# Substitutions in a minibinder against a phosphate acetyl/butaryl transferase domain

The target is the phosphate acetyl/butaryl transferase domain-containing protein from Candidatus Saccharibacteria.

Target sequence: MKRIVFPEINHPYAQEAIKLAKQKFPDFEAIGADNLEHACAAVKAGVADSMIAGIDYTSRDVILAARDIIGVKNPRQLEKPTFSASFIFTKENKATPLGQSVFILGDAAACKHPSFDQLYDITLETHETATKYFKYLDNNSTDSALNNFLTPRIAMLSFSTLGSGGKDETISLTQTVVEKVRETHPEILIDGEMQLDAAINPRVGEKKAPNSPVAGYANILIVPDLNSGNILYKAMEQFGNFTAAGPILQGFNAPVSDLSRGSTVEDILAVIEAELALCNS

Starting binder sequence: GDYSSYSAEQAEKIIKLFLKSNDPDELIDAADALMEYAKKAPGKAKKIERYARKLFANMRENADKSDALANSGADLYLALKKNGLDDARDQ

The two are predicted to dock like this:
Amino acid sequence: MKRIVFPEINHPYAQEAIKLAKQKFPDFEAIGADNLEHACAAVKAGVADSMIAGIDYTSRDVILAARDIIGVKNPRQLEKPTFSASFIFTKENKATPLGQSVFILGDAAACKHPSFDQLYDITLETHETATKYFKYLDNNSTDSALNNFLTPRIAMLSFSTLGSGGKDETISLTQTVVEKVRETHPEILIDGEMQLDAAINPRVGEKKAPNSPVAGYANILIVPDLNSGNILYKAMEQFGNFTAAGPILQGFNAPVSDLSRGSTVEDILAVIEAELALCNS
Amino acid sequence: GDYSSYSAEQAEKIIKLFLKSNDPDELIDAADALMEYAKKAPGKAKKIERYARKLFANMRENADKSDALANSGADLYLALKKNGLDDARDQ
Repeated sequence: MKRIVFPEINHPYAQEAIKLAKQKFPDFEAIGADNLEHACAAVKAGVADSMIAGIDYTSRDVILAARDIIGVKNPRQLEKPTFSASFIFTKENKATPLGQSVFILGDAAACKHPSFDQLYDITLETHETATKYFKYLDNNSTDSALNNFLTPRIAMLSFSTLGSGGKDETISLTQTVVEKVRETHPEILIDGEMQLDAAINPRVGEKKAPNSPVAGYANILIVPDLNSGNILYKAMEQFGNFTAAGPILQGFNAPVSDLSRGSTVEDILAVIEAELALCNS
Repeated sequence: GDYSSYSAEQAEKIIKLFLKSNDPDELIDAADALMEYAKKAPGKAKKIERYARKLFANMRENADKSDALANSGADLYLALKKNGLDDARDQ
């Protein structure tokens, strides 16, 4: 059983999403707590596996409580630890014209202008989220065609594809992160800097980046700053008709999600599934 | 319950009595007794950490029975953190 604590368990939307999730996910259990501090402490103590909050609580309050009580992993022991957030985007039955139905976007909520260390950590944190989620999908899917899209492939997004944008500090930063990830984690499929269409459209990828192991088939999208991440995730949800699960907080010692104000029952249900995937590590 | 009048030895007896219980009220009593034991026997850090680890695990296994277990576990964790014993919970 995976136990998710909801400090807002009595909210009507949480109650309805939990009811649906109990019917859909046999390993799911919901528990309540009096407030954010208690919910985070229950996770830290190991009484709960993860927390979902933010229907009425602000994102700032959720993130600060998670940071102060659950804590940030900080495996590189940086003076300023990195935490981030991702969104998991899904569409039913090959929701994109190009056959991709699942994308993970990072960071879209936490780092306004990430430094090299932050962007490197965001990339690894988002890769970890994606790997856990893809493993969950592989274990729980009867659709063998879905498995073709479950190999993690990271595109570092830009207005430029492999130098086409000329000289720019964000291009240089992105290229340096790609090089460093390849050095430290040679098993990770990563490429960049890359425009979104080159990253996810096989025809454009073949044309603009013919030698890339990622272009055309990326399922992990890393943005250069908060502005681009926020705009992109909302465009995918509002224009692309993706279901968005998130923000999924990353870099913390346990799975935590910060719901957007205005989250629907369907949005909360999607976040419950994402958190169950992250608890199965 | 209120164990503030209990000696460390008396509080420890309550902890041992209820530590492995499946009843939420008894687990809450064990947590309250452990908070008092930690106040009165702070030099028993290893033993306090062992009791806390076992109690949190058992609260987790019974958390579906009462929302009070999550709040009791949170209270215990915060009390231990205030006394400098929160490192046991990182495991």

All structures and binding outcomes described here are computed predictions, and none has been measured.

## 1. D67E/D75T

D67E/D75T is predicted to hurt binding severely. In the starting design, these helix 4 aspartates both form hydrogen bonds, D67 to the backbone of target G32 and D75 to target H38. The variant cannot be placed reliably on the target, so neither substitution can be singled out. The starting design remains the current lead.

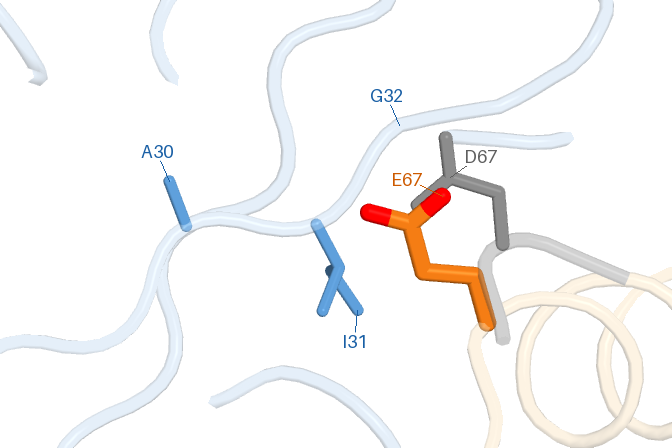
D67E beside target A30, I31 and G32, with the old side chain in gray, the new one in orange and target residues in blue. The close-ups each come from a single predicted structure, whose polar contacts are dashed; the text counts only contacts that most of the models share.

## 2. E61D/R89V

The modelled interaction between the target and the E61D/R89V variant suffers greatly. In the current lead, E61 on helix 3 only grazes target R3, and loop residue R89 rests against target A45. Both side chains become shorter, but these modest contacts do not explain so large a loss, and the variant has no dependable bound structure.

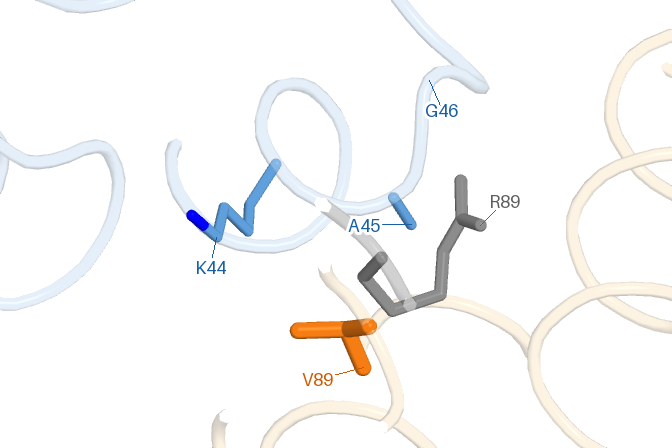
R89V with target K44, A45 and G46.

## 3. A63K/N71K

With A63K/N71K, binding is expected to fall far below that of the current lead. Binder A63 on helix 3 sits against target I31, while N71 on helix 4 hydrogen-bonds to both the backbone and side chain of target D34. Lysine may be too long for the first site and unable to reproduce the paired bonds at the second, although the variant's placement is uncertain.

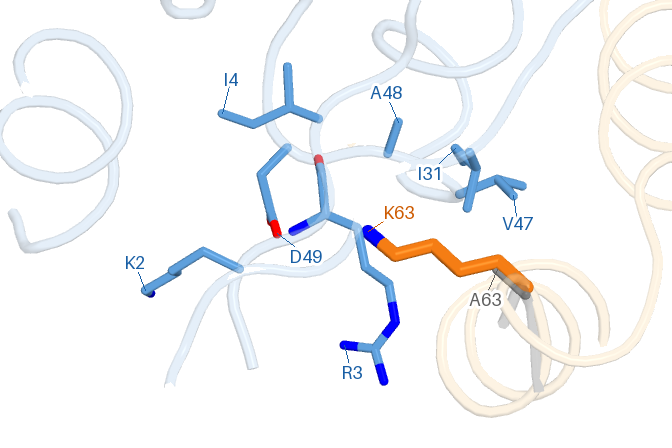
A63K laid onto the current lead's pose, near target R3, I31, V47 and D49.

## 4. D67H/A70Q

In the model, D67H/A70Q renders the binder much less sticky toward the target. The variant replaces the aspartate that bonds to target G32 and enlarges binder A70, a helix 4 residue lying just within reach of target I31, G32, A42 and V47. Glutamine could crowd that space, but no reliable complex emerges to support this.

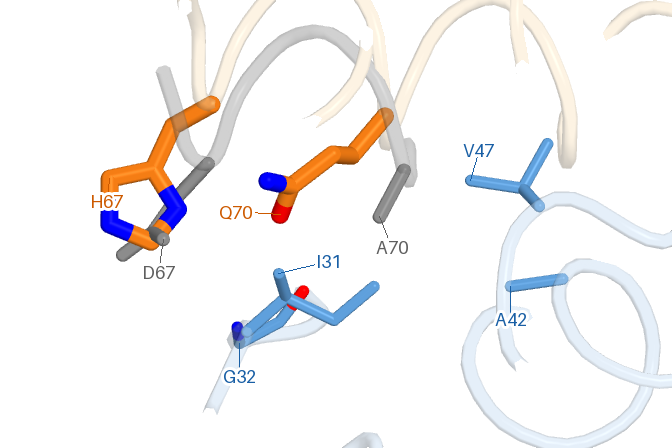
D67H and A70Q with target I31, G32, A42 and V47.

## 5. D67F

D67F is a predicted loss for binding. It exchanges the binder's hydrogen-bonding partner for target G32 for an aromatic ring, and the binding geometry becomes uncertain. One plausible reading is that a large, rigid ring fits poorly against this stretch of target backbone.

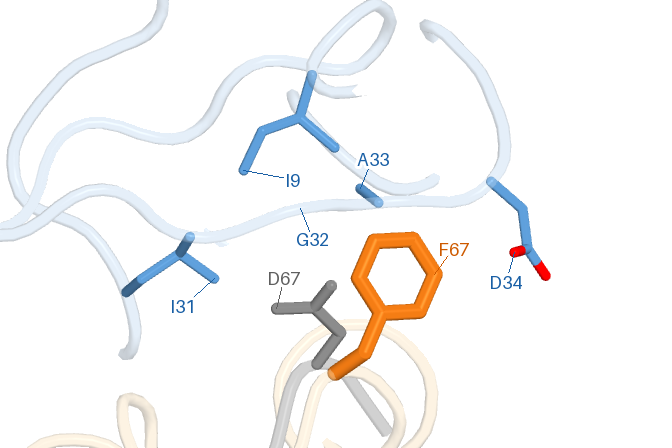
D67F with target I9 and the stretch from I31 to D34.

## 6. F56R

F56R appears to hurt computed binding badly. Binder F56, on helix 3, lies against the methyl group of target A45. Arginine brings a charge to this nonpolar contact, where shedding water would probably be costly, and the model finds no convincing way to seat the variant.

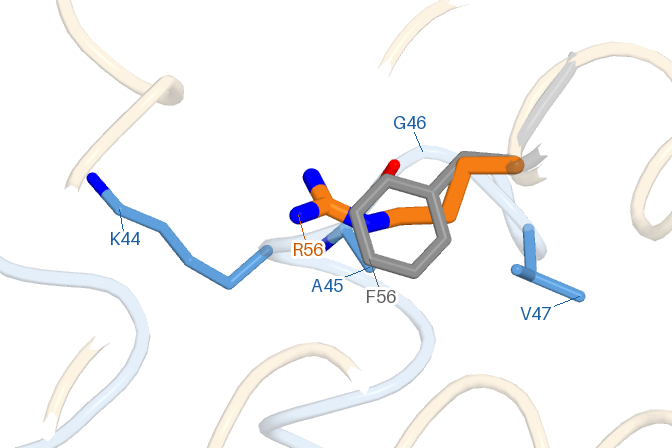
F56R superimposed on the current lead's pose, with target K44, A45, G46 and V47.

## 7. R60P/N71F

The predicted interaction with the target suffers heavily in the R60P/N71F variant. Binder R60 on helix 3 forms a salt bridge with target D49, hydrogen-bonds to M1 and R3, and lies against R3, G46 and V47. Proline removes the charge and may distort the helix, while phenylalanine at binder position 71 has no side-chain donor for target D34. Either could account for the lack of a well-defined complex.

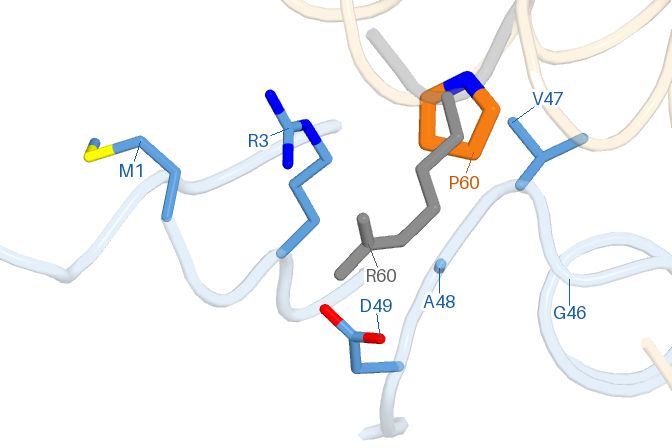
R60P laid onto the current lead's pose, with target M1, R3, G46, V47 and D49.

## 8. D64A/R89P

With D64A/R89P, binding is expected to rise far above that of the current lead. Binder D64 on helix 3 holds a negative charge close to target E29, and alanine keeps the packing without that charge. In the binder's loop, P89 gives up the arginine's contact with target A45, and D90 loses its salt bridge to target K44.

Elsewhere, binder E61 gains a salt bridge to target R3, and binder R60 no longer sits near the like charge of target K2. Relief of repulsion is a plausible cause of the gain, though neither substitution is tested alone. Both are carried forward in the new lead.

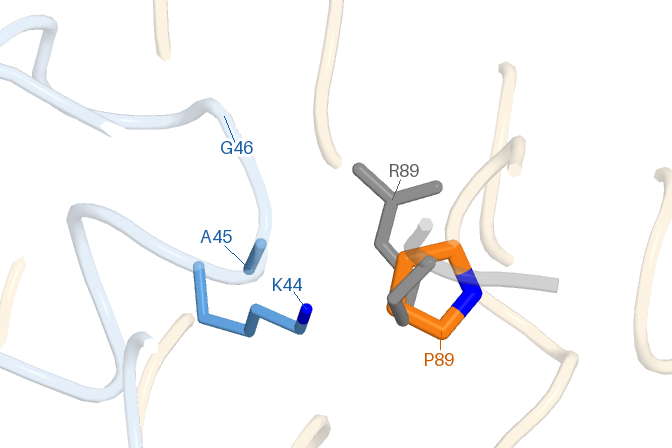
R89P with target K44, A45 and G46.

## 9. A64K/L69V

A64K/L69V leaves the binder with a much weaker predicted hold on the target. Binder A64 touches target E29, whereas L69 on helix 4 has no consistent target contact. Lysine might seem a natural partner for E29, yet no reliable complex forms in the model. Its length may be unsuitable, or the β-branched valine may unsettle the binder's helix.

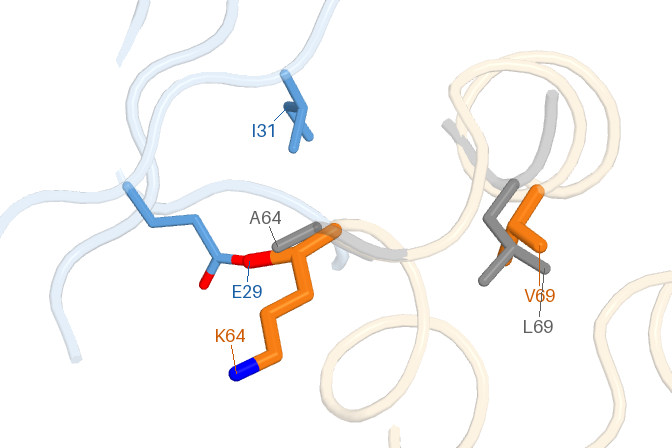
A64K and L69V with target E29 and I31.

## 10. R60L/N71Y

R60L/N71Y is a large computed loss for binding. Leucine at binder position 60 could offer nonpolar surface to target V47 but cannot replace the salt bridge to D49. Tyrosine is much bulkier than the asparagine that bonds twice to target D34. The bound arrangement is unresolved, so damage at either site remains an inference.

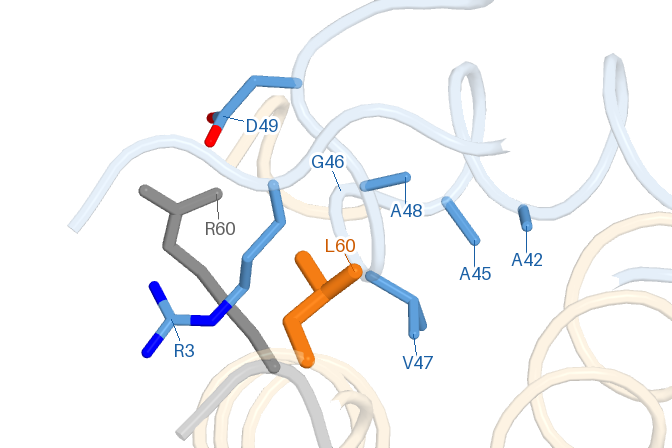
R60L overlaid on the current lead's pose, with target R3, G46, V47 and D49.

## 11. R60Q/N71K

R60Q/N71K is predicted to hurt binding sharply. Glutamine keeps binder position 60 polar but lacks arginine's reach and its charge toward target D49. Lysine at position 71 could in principle pair with target D34, yet the variant finds no clear placement. Polarity alone appears insufficient for this pair of sites.

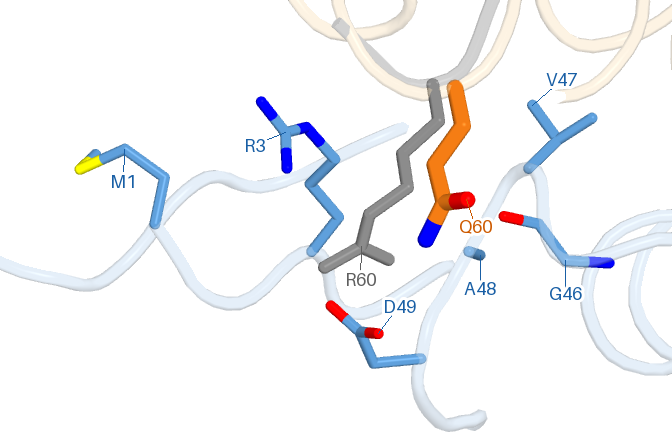
R60Q laid onto the current lead's pose, with target M1, R3, V47 and D49.

## 12. R60Y/N71L

The modelled interaction between the target and the R60Y/N71L variant deteriorates greatly. The binder gives up both the positive charge facing target D49 and the amide facing target D34. No trustworthy new contacts can be assigned, and the more hydrophobic side chains apparently do not compensate.

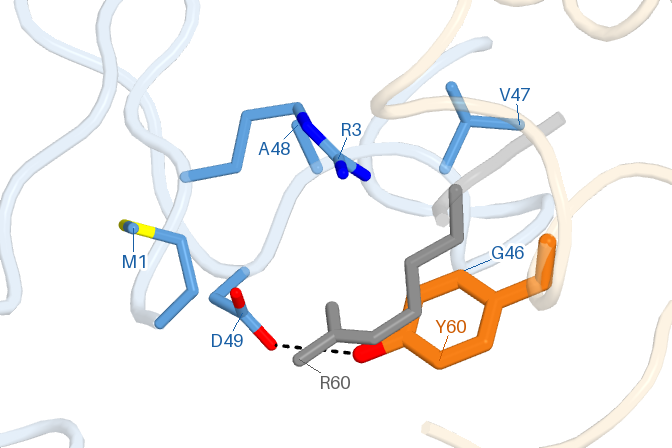
R60Y with target M1, R3, G46, V47 and D49.

## 13. D67I

With D67I, binding is expected to increase relative to the current lead. In that design, binder D67 only brushes target G32 and no longer hydrogen-bonds to it. Isoleucine packs against both target G32 and A33. Binder R60 also gains a bond to the backbone of target G46, and binder N71 trades its contact with target A33 for one with H38.

A compact nonpolar side chain probably suits this surface better than a carboxylate without a partner. Shape also seems to matter, given the predicted loss with phenylalanine, although that trial uses the starting design. D67I is carried forward.

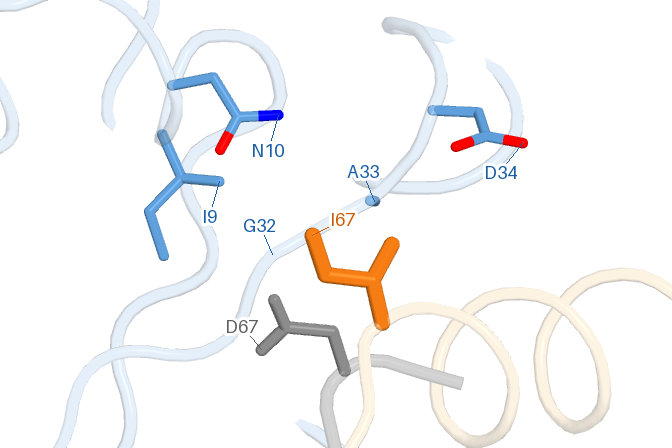
D67I with target I9, N10, G32, A33 and D34.

## 14. R60H/A63S

R60H/A63S makes the modelled binder far less adherent to the target. Binder H60 still lies against target R3 and V47, but the salt bridge to D49 becomes a hydrogen bond, and the bonds to the M1 and G46 backbones disappear. Binder S63 keeps the contact with target I31 and adds a hydrogen bond to R3.

Binder E61 exchanges its salt bridge with target R3 for a backbone hydrogen bond, I67 loses contact with target A33, and K81 gains a bond to the backbone of target D68. The new hydrogen bonds seemingly cannot offset the lost ion pairs, though the two substitutions cannot be judged separately. The current lead is unchanged.

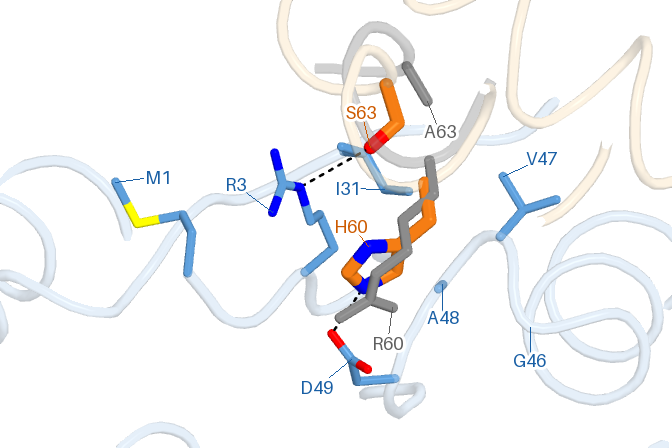
R60H and A63S with target M1, R3, I31, G46, V47 and D49.

## 15. Y77Q/L78Y

Y77Q/L78Y amounts to a major loss in predicted binding. These neighbours on binder helix 4 cover a target helix, Y77 against A41, K44 and A45, and L78 against E37 and A41. Glutamine offers less packing surface, and tyrosine may be too large for the leucine's site. Both explanations are tentative because the variant's position on the target is unsettled.

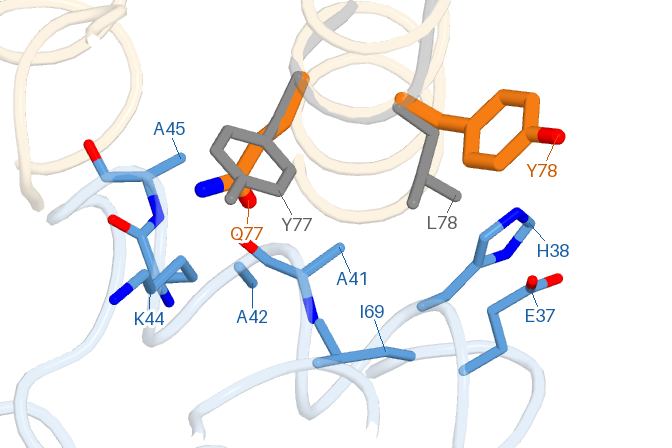
Y77Q and L78Y superimposed on the current lead's pose, with target E37, A41, K44 and A45.

## 16. D87V/P89R

D87V/P89R is predicted to help binding. In the current lead's loop, D87 makes no lasting target contact and P89 only skims target K44 and A45. Arginine, the starting residue at position 89, now forms a salt bridge with target D49, packs against G46 and makes a backbone-to-backbone hydrogen bond with K44. Binder V87 lightly touches target K44 and A45, and binder A88 gains packing against K44.

R89 lacks these contacts in the starting design, so valine or the other retained substitutions may help position the loop. Both substitutions enter the new lead.

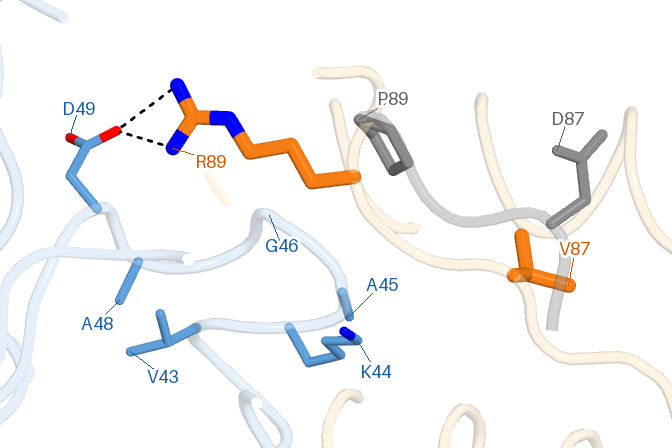
D87V and P89R with target K44, A45, G46 and D49.

## 17. N71T

The computed interaction between the target and the N71T variant suffers. Binder T71 keeps a hydrogen bond to the side chain of target D34 but loses the backbone bond and the packing that asparagine provides. This single substitution suggests that the amide's reach and geometry matter. The current lead keeps N71.

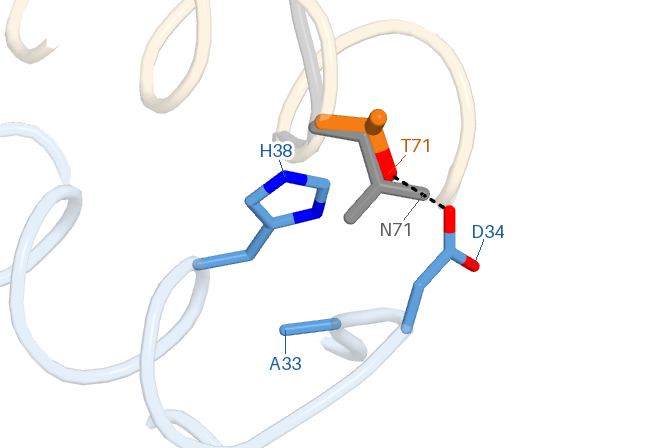
N71T with target A33, D34 and H38.

## The best design and what the target favors

The best design is the variant from trial 16. It differs from the start by D64A/D67I/D87V and is predicted to bind far better, with a confidently modelled interface.

Final binder sequence: GDYSSYSAEQAEKIIKLFLKSNDPDELIDAADALMEYAKKAPGKAKKIERYARKLFANMRENAAKSIALANSGADLYLALKKNGLDVARDQ

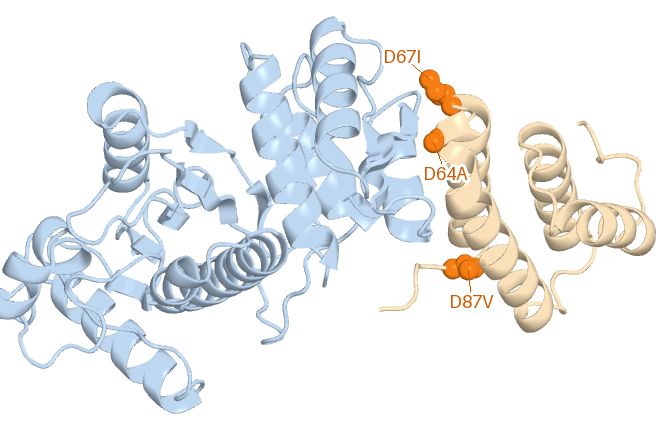
The whole final complex, with the target in pale blue, the binder in pale orange and the side chains that differ from the start as orange spheres.

The predictions favor a binder with specific polar anchors: arginine at position 60 for target D49 and nearby backbone groups, and asparagine at 71 for target D34. Binder E61 pairs with target R3, D75 bonds to target H38, and loop residue R89 gives target D49 a second positive partner. Of these anchors, only N71 is tested alone.

Around them, the predictions favor nonpolar packing of the right size. Binder F56 and M59 cover target V47, Y77 and L78 cover the target helix around A41, and I67 fits against target G32 and A33. Alanine appears to suit binder positions 63, 64 and 74, which face target I31, E29 and H38.

The predictions disfavor arginine at binder position 56, phenylalanine at 67 and threonine at 71. With less certainty, because the evidence comes from paired substitutions, they also argue against replacing R60, placing an acid beside target E29, or putting long side chains at binder positions 63, 64 and 70.